# A nanobody against Regulator of G-protein signaling 3

The binder, a nanobody, covered a surface of Regulator of G-protein signaling 3 formed by several helices and the loops beside them, where acidic residues lay among arginines and hydrophobic side chains. All structures and binding outcomes here came from computation, not measurement.

Target sequence: MKNRLTFLRKRNESPGSNPSCKLDKAMKSVKPTPEEALRWGESLDKLLVHKYGLAAFRAFLRTEFSEENLEFWLACEDYKKIKSQSKMASKAKKIFSEYIAIQSCKEVNLDSYTREHTKENLQNITCSCFDLAQKRIYGLMEKDSYPRFLRSELYVDLVNQKKPNSMSASSS

Starting nanobody: QVQLQESGGGLVQAGGSLRLSCVASGRSFIFYRVVWFRQAPGKERKFVAAIRDDETSYAESVKGRFTISRDNAKNTVHLQMNSLKPEDTAVYYCHSTLRGSLGSYWGKGTQVTVSS

Predicted structure:
């Protein structure tokens, strides 16, 4: 349904180096079983740890213009794995300028307290610099877009997908 | 506090037009993302149209008939509904995330009834 949308909008989320474009294409190669998709409804955590589930949720968020929330959350997950202080400092500045700064390209929806708290953390960069912001954005997704995803045609079709046949059951 | 309020619903004959408005009040801000949903009796809320900055999107069932637009001077988002059909009958809700506010917000809804 949304395929025609992308040629009508400004080019603001689809540069050639965009990792989400790769994930969207990879989503076509292997579908989950209905049982796997059903487990995503148990918690947002279960959705986000599944490769196909993550790609499906990203695609859903793009239809509502809120994919930056997921991208930020994932960037924070990767940030927490950085061991080098110099790489950590560099990445922290990139995350802030891309997602946190007011009117940034992919600005996520944060209150002024959380934004200021995160800005202050950049004065002494640690692995926890984005923890509060990440928790807030996770909570926003969990209470808002995640329930809508579970009612979306995209998700419902995956849970209810019907196999045209088994390899041995109905055709030669 | 941020509050959303829809207006402009009503009863209209098939083929007619209505213009819905969604206002955000309680503070000065810039709309970030506004989505119109609609809910027919006994059914799930369904996406109608969305606007983020200058980018818009529409459900296929309303494309070409409905136009979403934003007036930042009045802090208002509009949904112009033309060529209305009985199947457009629903409660219409605006939903938004706003810059500088954590969370998401729903209006209380406005009834649109299209008679044949």

Numbering runs sequentially along each chain, without an antibody scheme. Every change was made in the binder, and each mutant was compared with its parent, the best design up to then.

## CDR contacts around the target's E68 and N109

With G to R at position 100, the binder likely ranked below the parent. This CDR3 glycine had only grazed the target's N109 to S112. The mutant had no reliable pose, so the contacts gave no explanation.

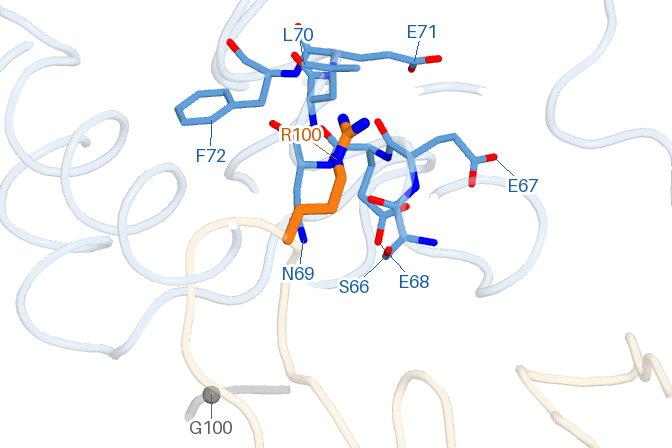
G to R at position 100, laid onto the parent's pose, with target S66 to F72 (old side chain gray, new orange, target blue). Only one of the repeated predictions is pictured each time, with dashes for its possible hydrogen bonds; the text counts only contacts that most of the models share.

The mutant with R to V at position 33, R to H at 52 and H to R at 95 was predicted to bind less strongly. The original arginines had packed on the target's F65, binder R52 had salt-bridged target E68, and binder H95 had hydrogen-bonded target D144. No dependable pose emerged, and no single change could be blamed.

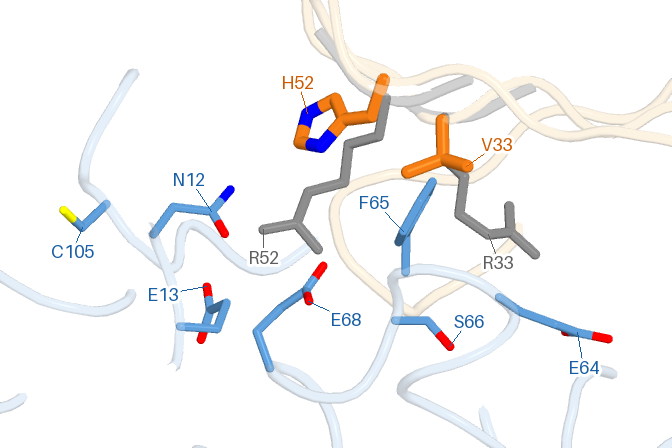
R to H at position 52 and R to V at 33, laid onto the parent's pose, with target E64, F65 and E68.

With Y to D at position 32, the modelled binder underperformed the parent. The CDR1 tyrosine had hydrogen-bonded the target's E68 and E107 backbone. A short acid may have suited those glutamates poorly in this parent, though the mutant's pose was too uncertain to tell.

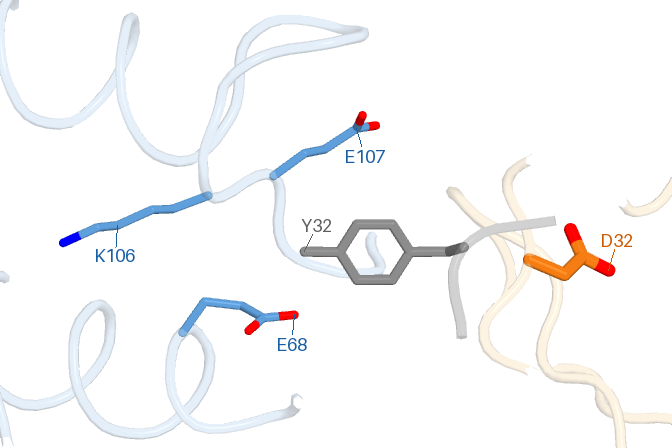
Y to D at position 32, with target E68, K106 and E107.

Y to H at position 32, S to D at 57 and L to V at 102 brought a predicted loss in binding. Besides the tyrosine's bonds, these disturbed the serine's packing on target F65 and the leucine's on target D111 and R136. The mutant could not be placed with confidence.

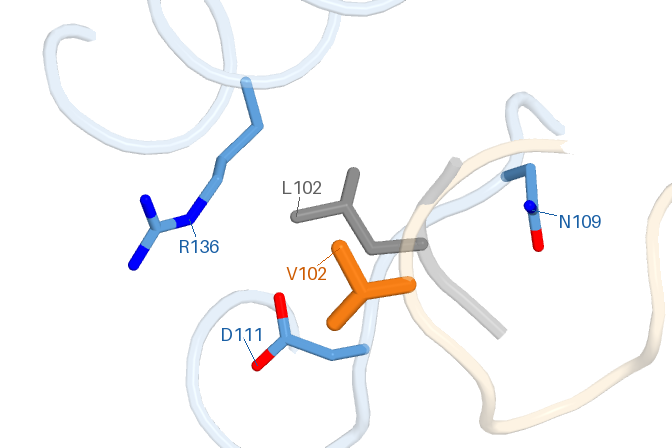
L to V at position 102, with target N109, D111 and R136.

## CDR2 and the edge of CDR3

For E to Y at position 55, the computed verdict was an equivalent binder. The CDR2 glutamate had packed on target F65, whereas the tyrosine merely brushed target R9. Binder R52 also lost its F65 packing, at no evident net cost.

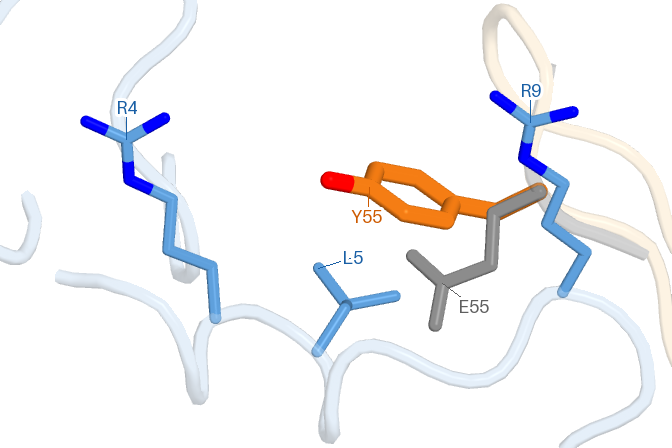
E to Y at position 55, with the parent laid onto the new pose, beside target R4, L5 and R9.

With D to E at position 54, L to F at 98 and S to Y at 101, the binder likely ranked below the parent. The aspartate had made no lasting contact, the leucine had grazed target N109, and the serine's backbone had hydrogen-bonded it. Without a trustworthy pose, the cause stayed unknown.

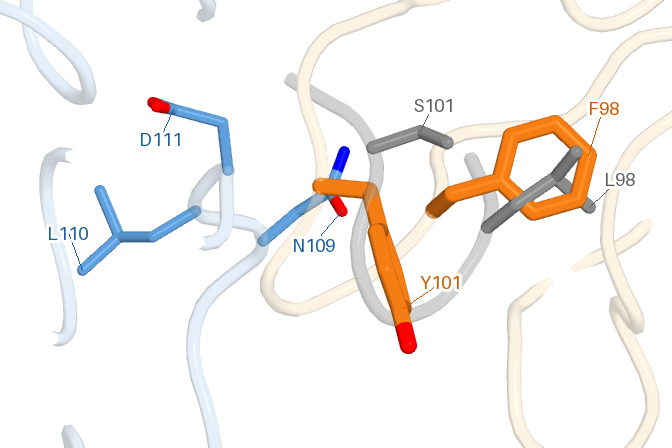
S to Y at position 101 and L to F at 98, laid onto the parent's pose, with target N109 to D111.

The mutant with G to N at position 103 was predicted to bind more strongly and became the parent. The glycine had skimmed target N109 and L140, while the asparagine held no persistent contact. The pose moved and framework F47 settled on target E64, so any benefit was probably indirect.

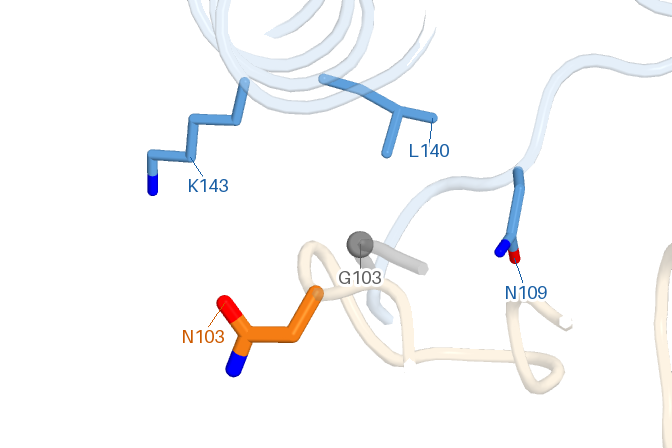
G to N at position 103, with target N109, L140 and K143.

With E to R at position 55, the modelled binder outbound the parent and replaced it. Arginine kept the packing on target F65 and added a salt bridge to target E67, plausibly turning repulsion into attraction. Binder R52 traded its hydrogen bond to the target's F65 backbone for one to the E107 backbone, and binder F47 left target E64.

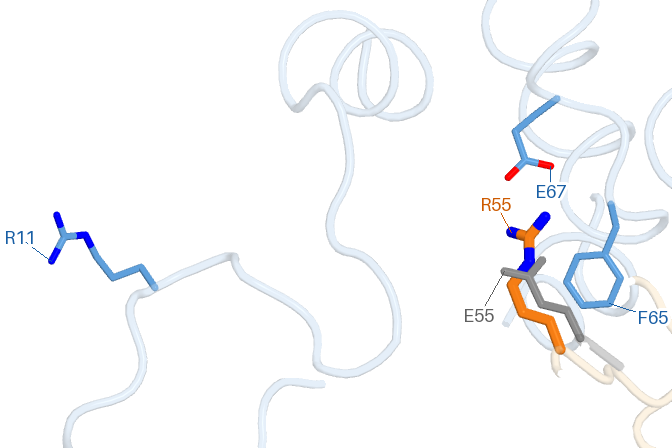
E to R at position 55, with target R11, F65 and E67.

R to Y at position 33, R to K at 55 and S to Y at 104 caused a large predicted loss. Position 33 gave up its packing on target F65 and a salt bridge to target D144, and the lysine missed target E67. Binder Y104 packed on target L140 and D144 but bonded the L140 backbone instead of D144. The lost charge pairs may have outweighed the new packing.

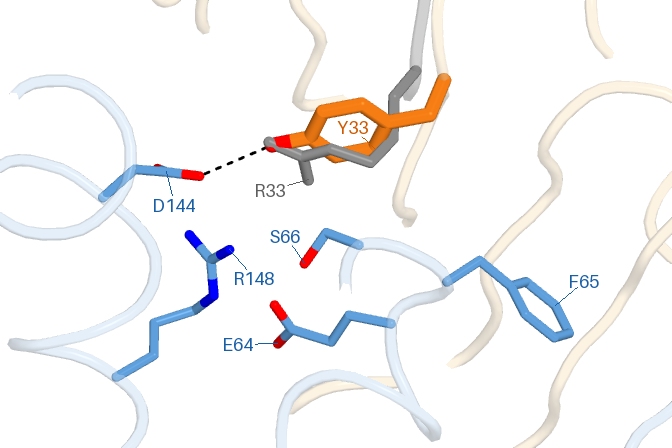
R to Y at position 33, with target F65, D144 and R148.

## CDR3 between the target's E107 and D144

For R to A at position 99, the computed verdict was an impaired binder. Arginine had salt-bridged the target's E107, but alanine only grazed target N109, and the pose shifted. As the sole change, it suggested that this charge pair helped anchor CDR3.

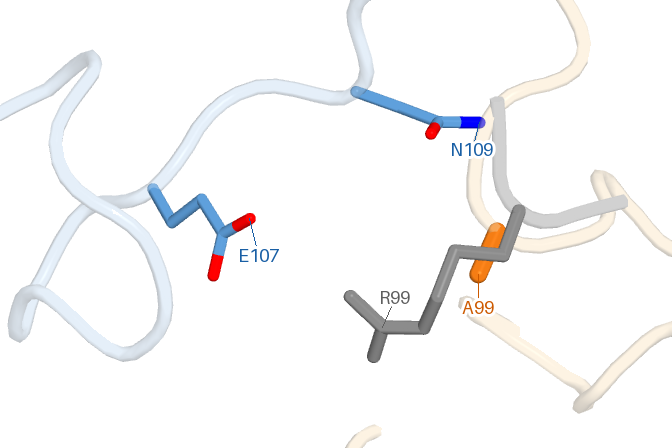
R to A at position 99, with target E107 and N109.

With N to T at position 103, the binder likely ranked alongside the parent, which was retained. Threonine brushed target L140 where asparagine had made no lasting contact, and binder F47 returned to target E64. Neither side chain appeared to grip the target.

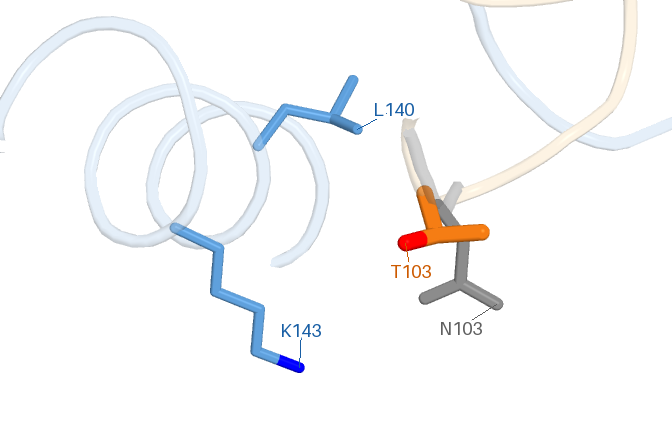
N to T at position 103, with target L140 and K143.

The mutant with Y to W at position 58, L to E at 102 and S to G at 104 was predicted to bind less strongly. Position 58 stayed out of contact. Glutamate lost the leucine's packing on target L110, D111 and R136, and glycine lost the serine's hydrogen bond to target D144. The pose moved and binder R33 lost its D144 salt bridge, suggesting a loosened hold on that helix.

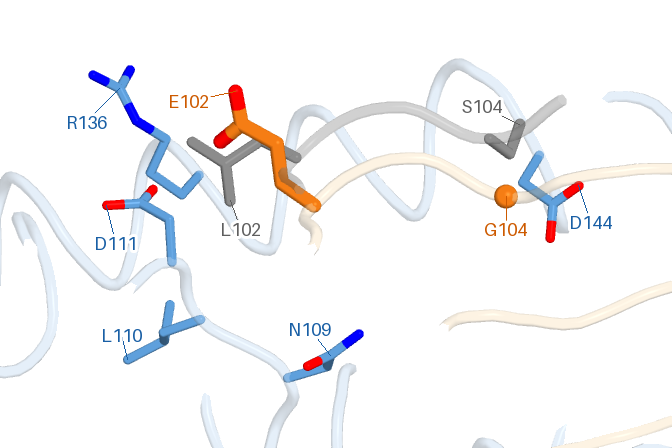
L to E at position 102 and S to G at 104, with target D111, R136 and D144.

With Y to D at position 32, G to R at 100 and S to E at 101, the modelled binder outbound the parent and was carried forward. Binder D32 hydrogen-bonded target N109 in place of the tyrosine's contacts. Binder R100 packed on target I102 and salt-bridged target E107, despite lying near target R115. Positions 100 and 101 lost their backbone bonds to target N109.

The first two changes had each lowered predicted binding alone in the starting design. The added acids may have balanced the new arginine, or the newer parent may have accommodated them better.

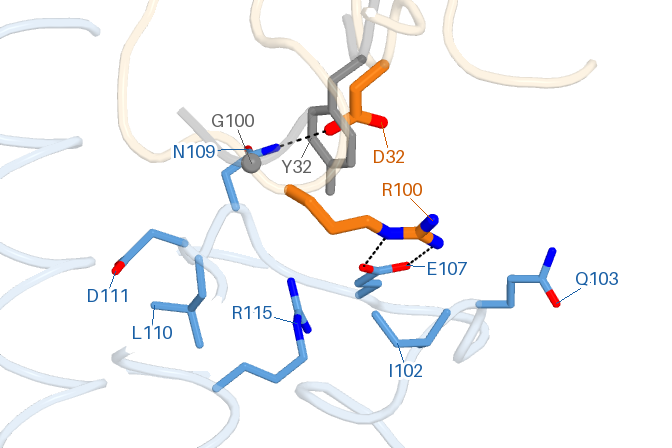
G to R at position 100 and Y to D at 32, with target I102, E107, N109 and R115.

## The target's F65 patch and the CDR3 flank

S to R at position 57 made no appreciable difference to predicted binding and was not kept. Serine had hydrogen-bonded the target's T63 backbone and packed on target F65. Arginine packed on both, perhaps making up for the lost bond.

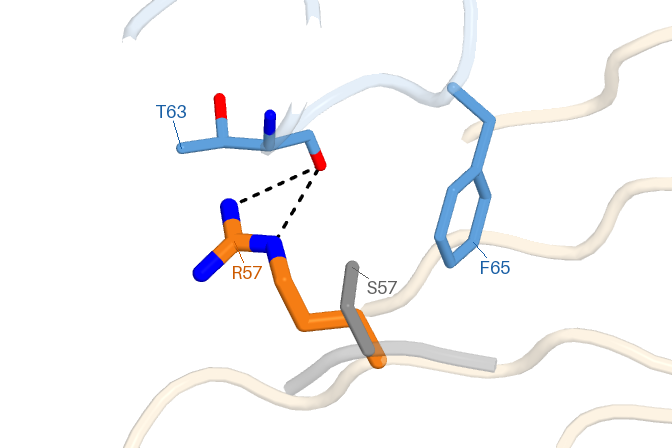
S to R at position 57, with target T63 and F65.

For R to N at position 52, L to Q at 102 and S to R at 104, the computed verdict was a greatly impaired binder. Asparagine lost the salt bridge to target E68, glutamine lost the packing on target L110 and R136, and arginine lost the hydrogen bond to target D144. Each bonded target backbone in a shifted pose, apparently a poor substitute.

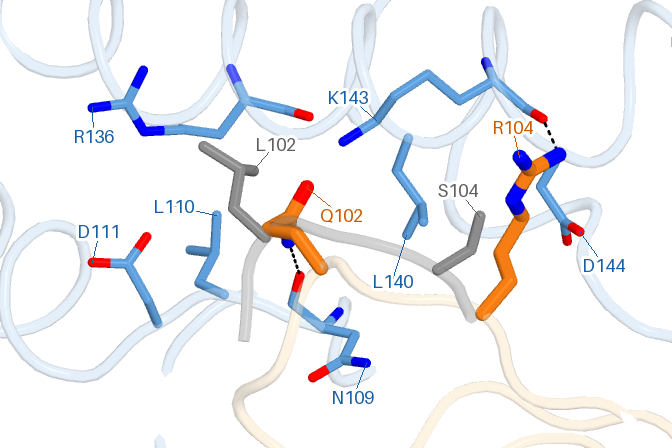
L to Q at position 102 and S to R at 104, with target N109, R136, K143 and D144.

With R to T at position 55, H to N at 95 and L to M at 102, the binder likely ranked far below the parent. Threonine lost salt bridges to target E67 and E68, and asparagine lost hydrogen bonds to target D144 and R148. Methionine packed much as leucine had, making the polar losses the likelier cause.

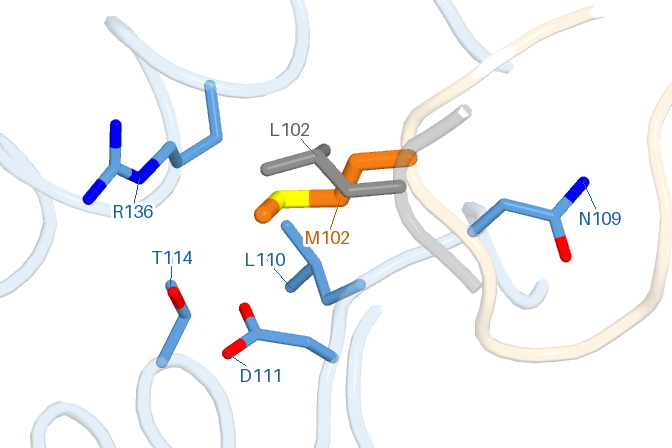
L to M at position 102, with target L110, D111 and R136.

The mutant with T to L at position 97, L to F at 98 and N to G at 103 was predicted to bind more strongly and became the parent. Like their predecessors, binder L97 packed on target N109 and binder F98 bonded it through the backbone, while the restored glycine grazed target L140. Binder R100 no longer lay close to target R115, possibly easing repulsion, but the contacts did not clearly explain the gain.

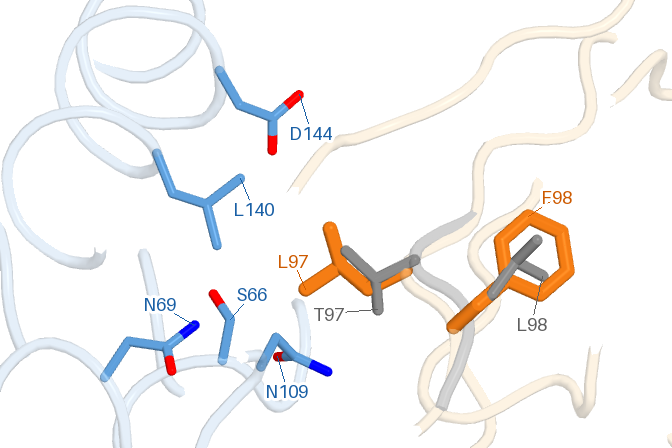
T to L at position 97 and L to F at 98, with target N109, L140 and D144.

## The interface as a whole

That mutant was the best overall, with a confidently modelled interface and far better predicted binding than the start. It carried D32, R55, L97, F98, R100 and E101.

Final nanobody: QVQLQESGGGLVQAGGSLRLSCVASGRSFIFDRVVWFRQAPGKERKFVAAIRDDRTSYAESVKGRFTISRDNAKNTVHLQMNSLKPEDTAVYYCHSLFRRELGSYWGKGTQVTVSS

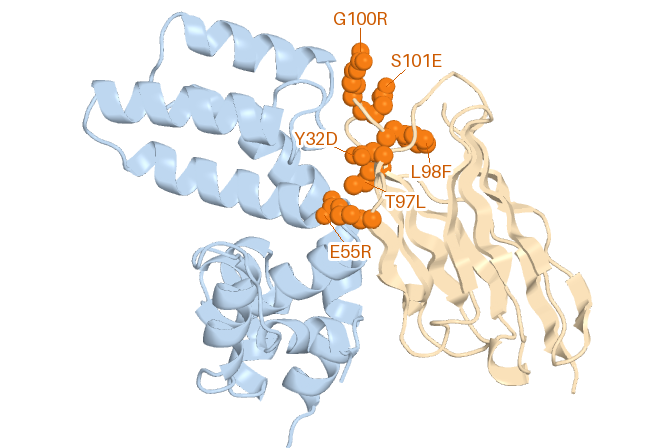
The final complex, with the target pale blue, the binder pale orange and side chains differing from the start as orange spheres.

The predictions favored arginines facing the target's acids: binder R55 at E67 and E68, R52 at E68, R33 at D144 and R99 at E107. Single changes supported positions 55 and 99 most directly. Binder R33, A50, R52, R55 and S57 also enclosed target F65, while framework F37 and W106 packed on target R148.

In CDR3, the models favored hydrogen-bonding H95 and S104 against target D144, and an aliphatic L102 against target D111 and R136. Target N109 took packing from binder L97 and hydrogen bonds from binder D32 and the F98 backbone. Binder positions 57 and 103 tolerated some variation.

The predictions argued against removing those arginines, making position 102 polar or replacing H95 or S104, although most of that evidence came from combined changes. Added charge needed a suitable setting: binder D32 and R100 were favored only together, with E101, in a later parent.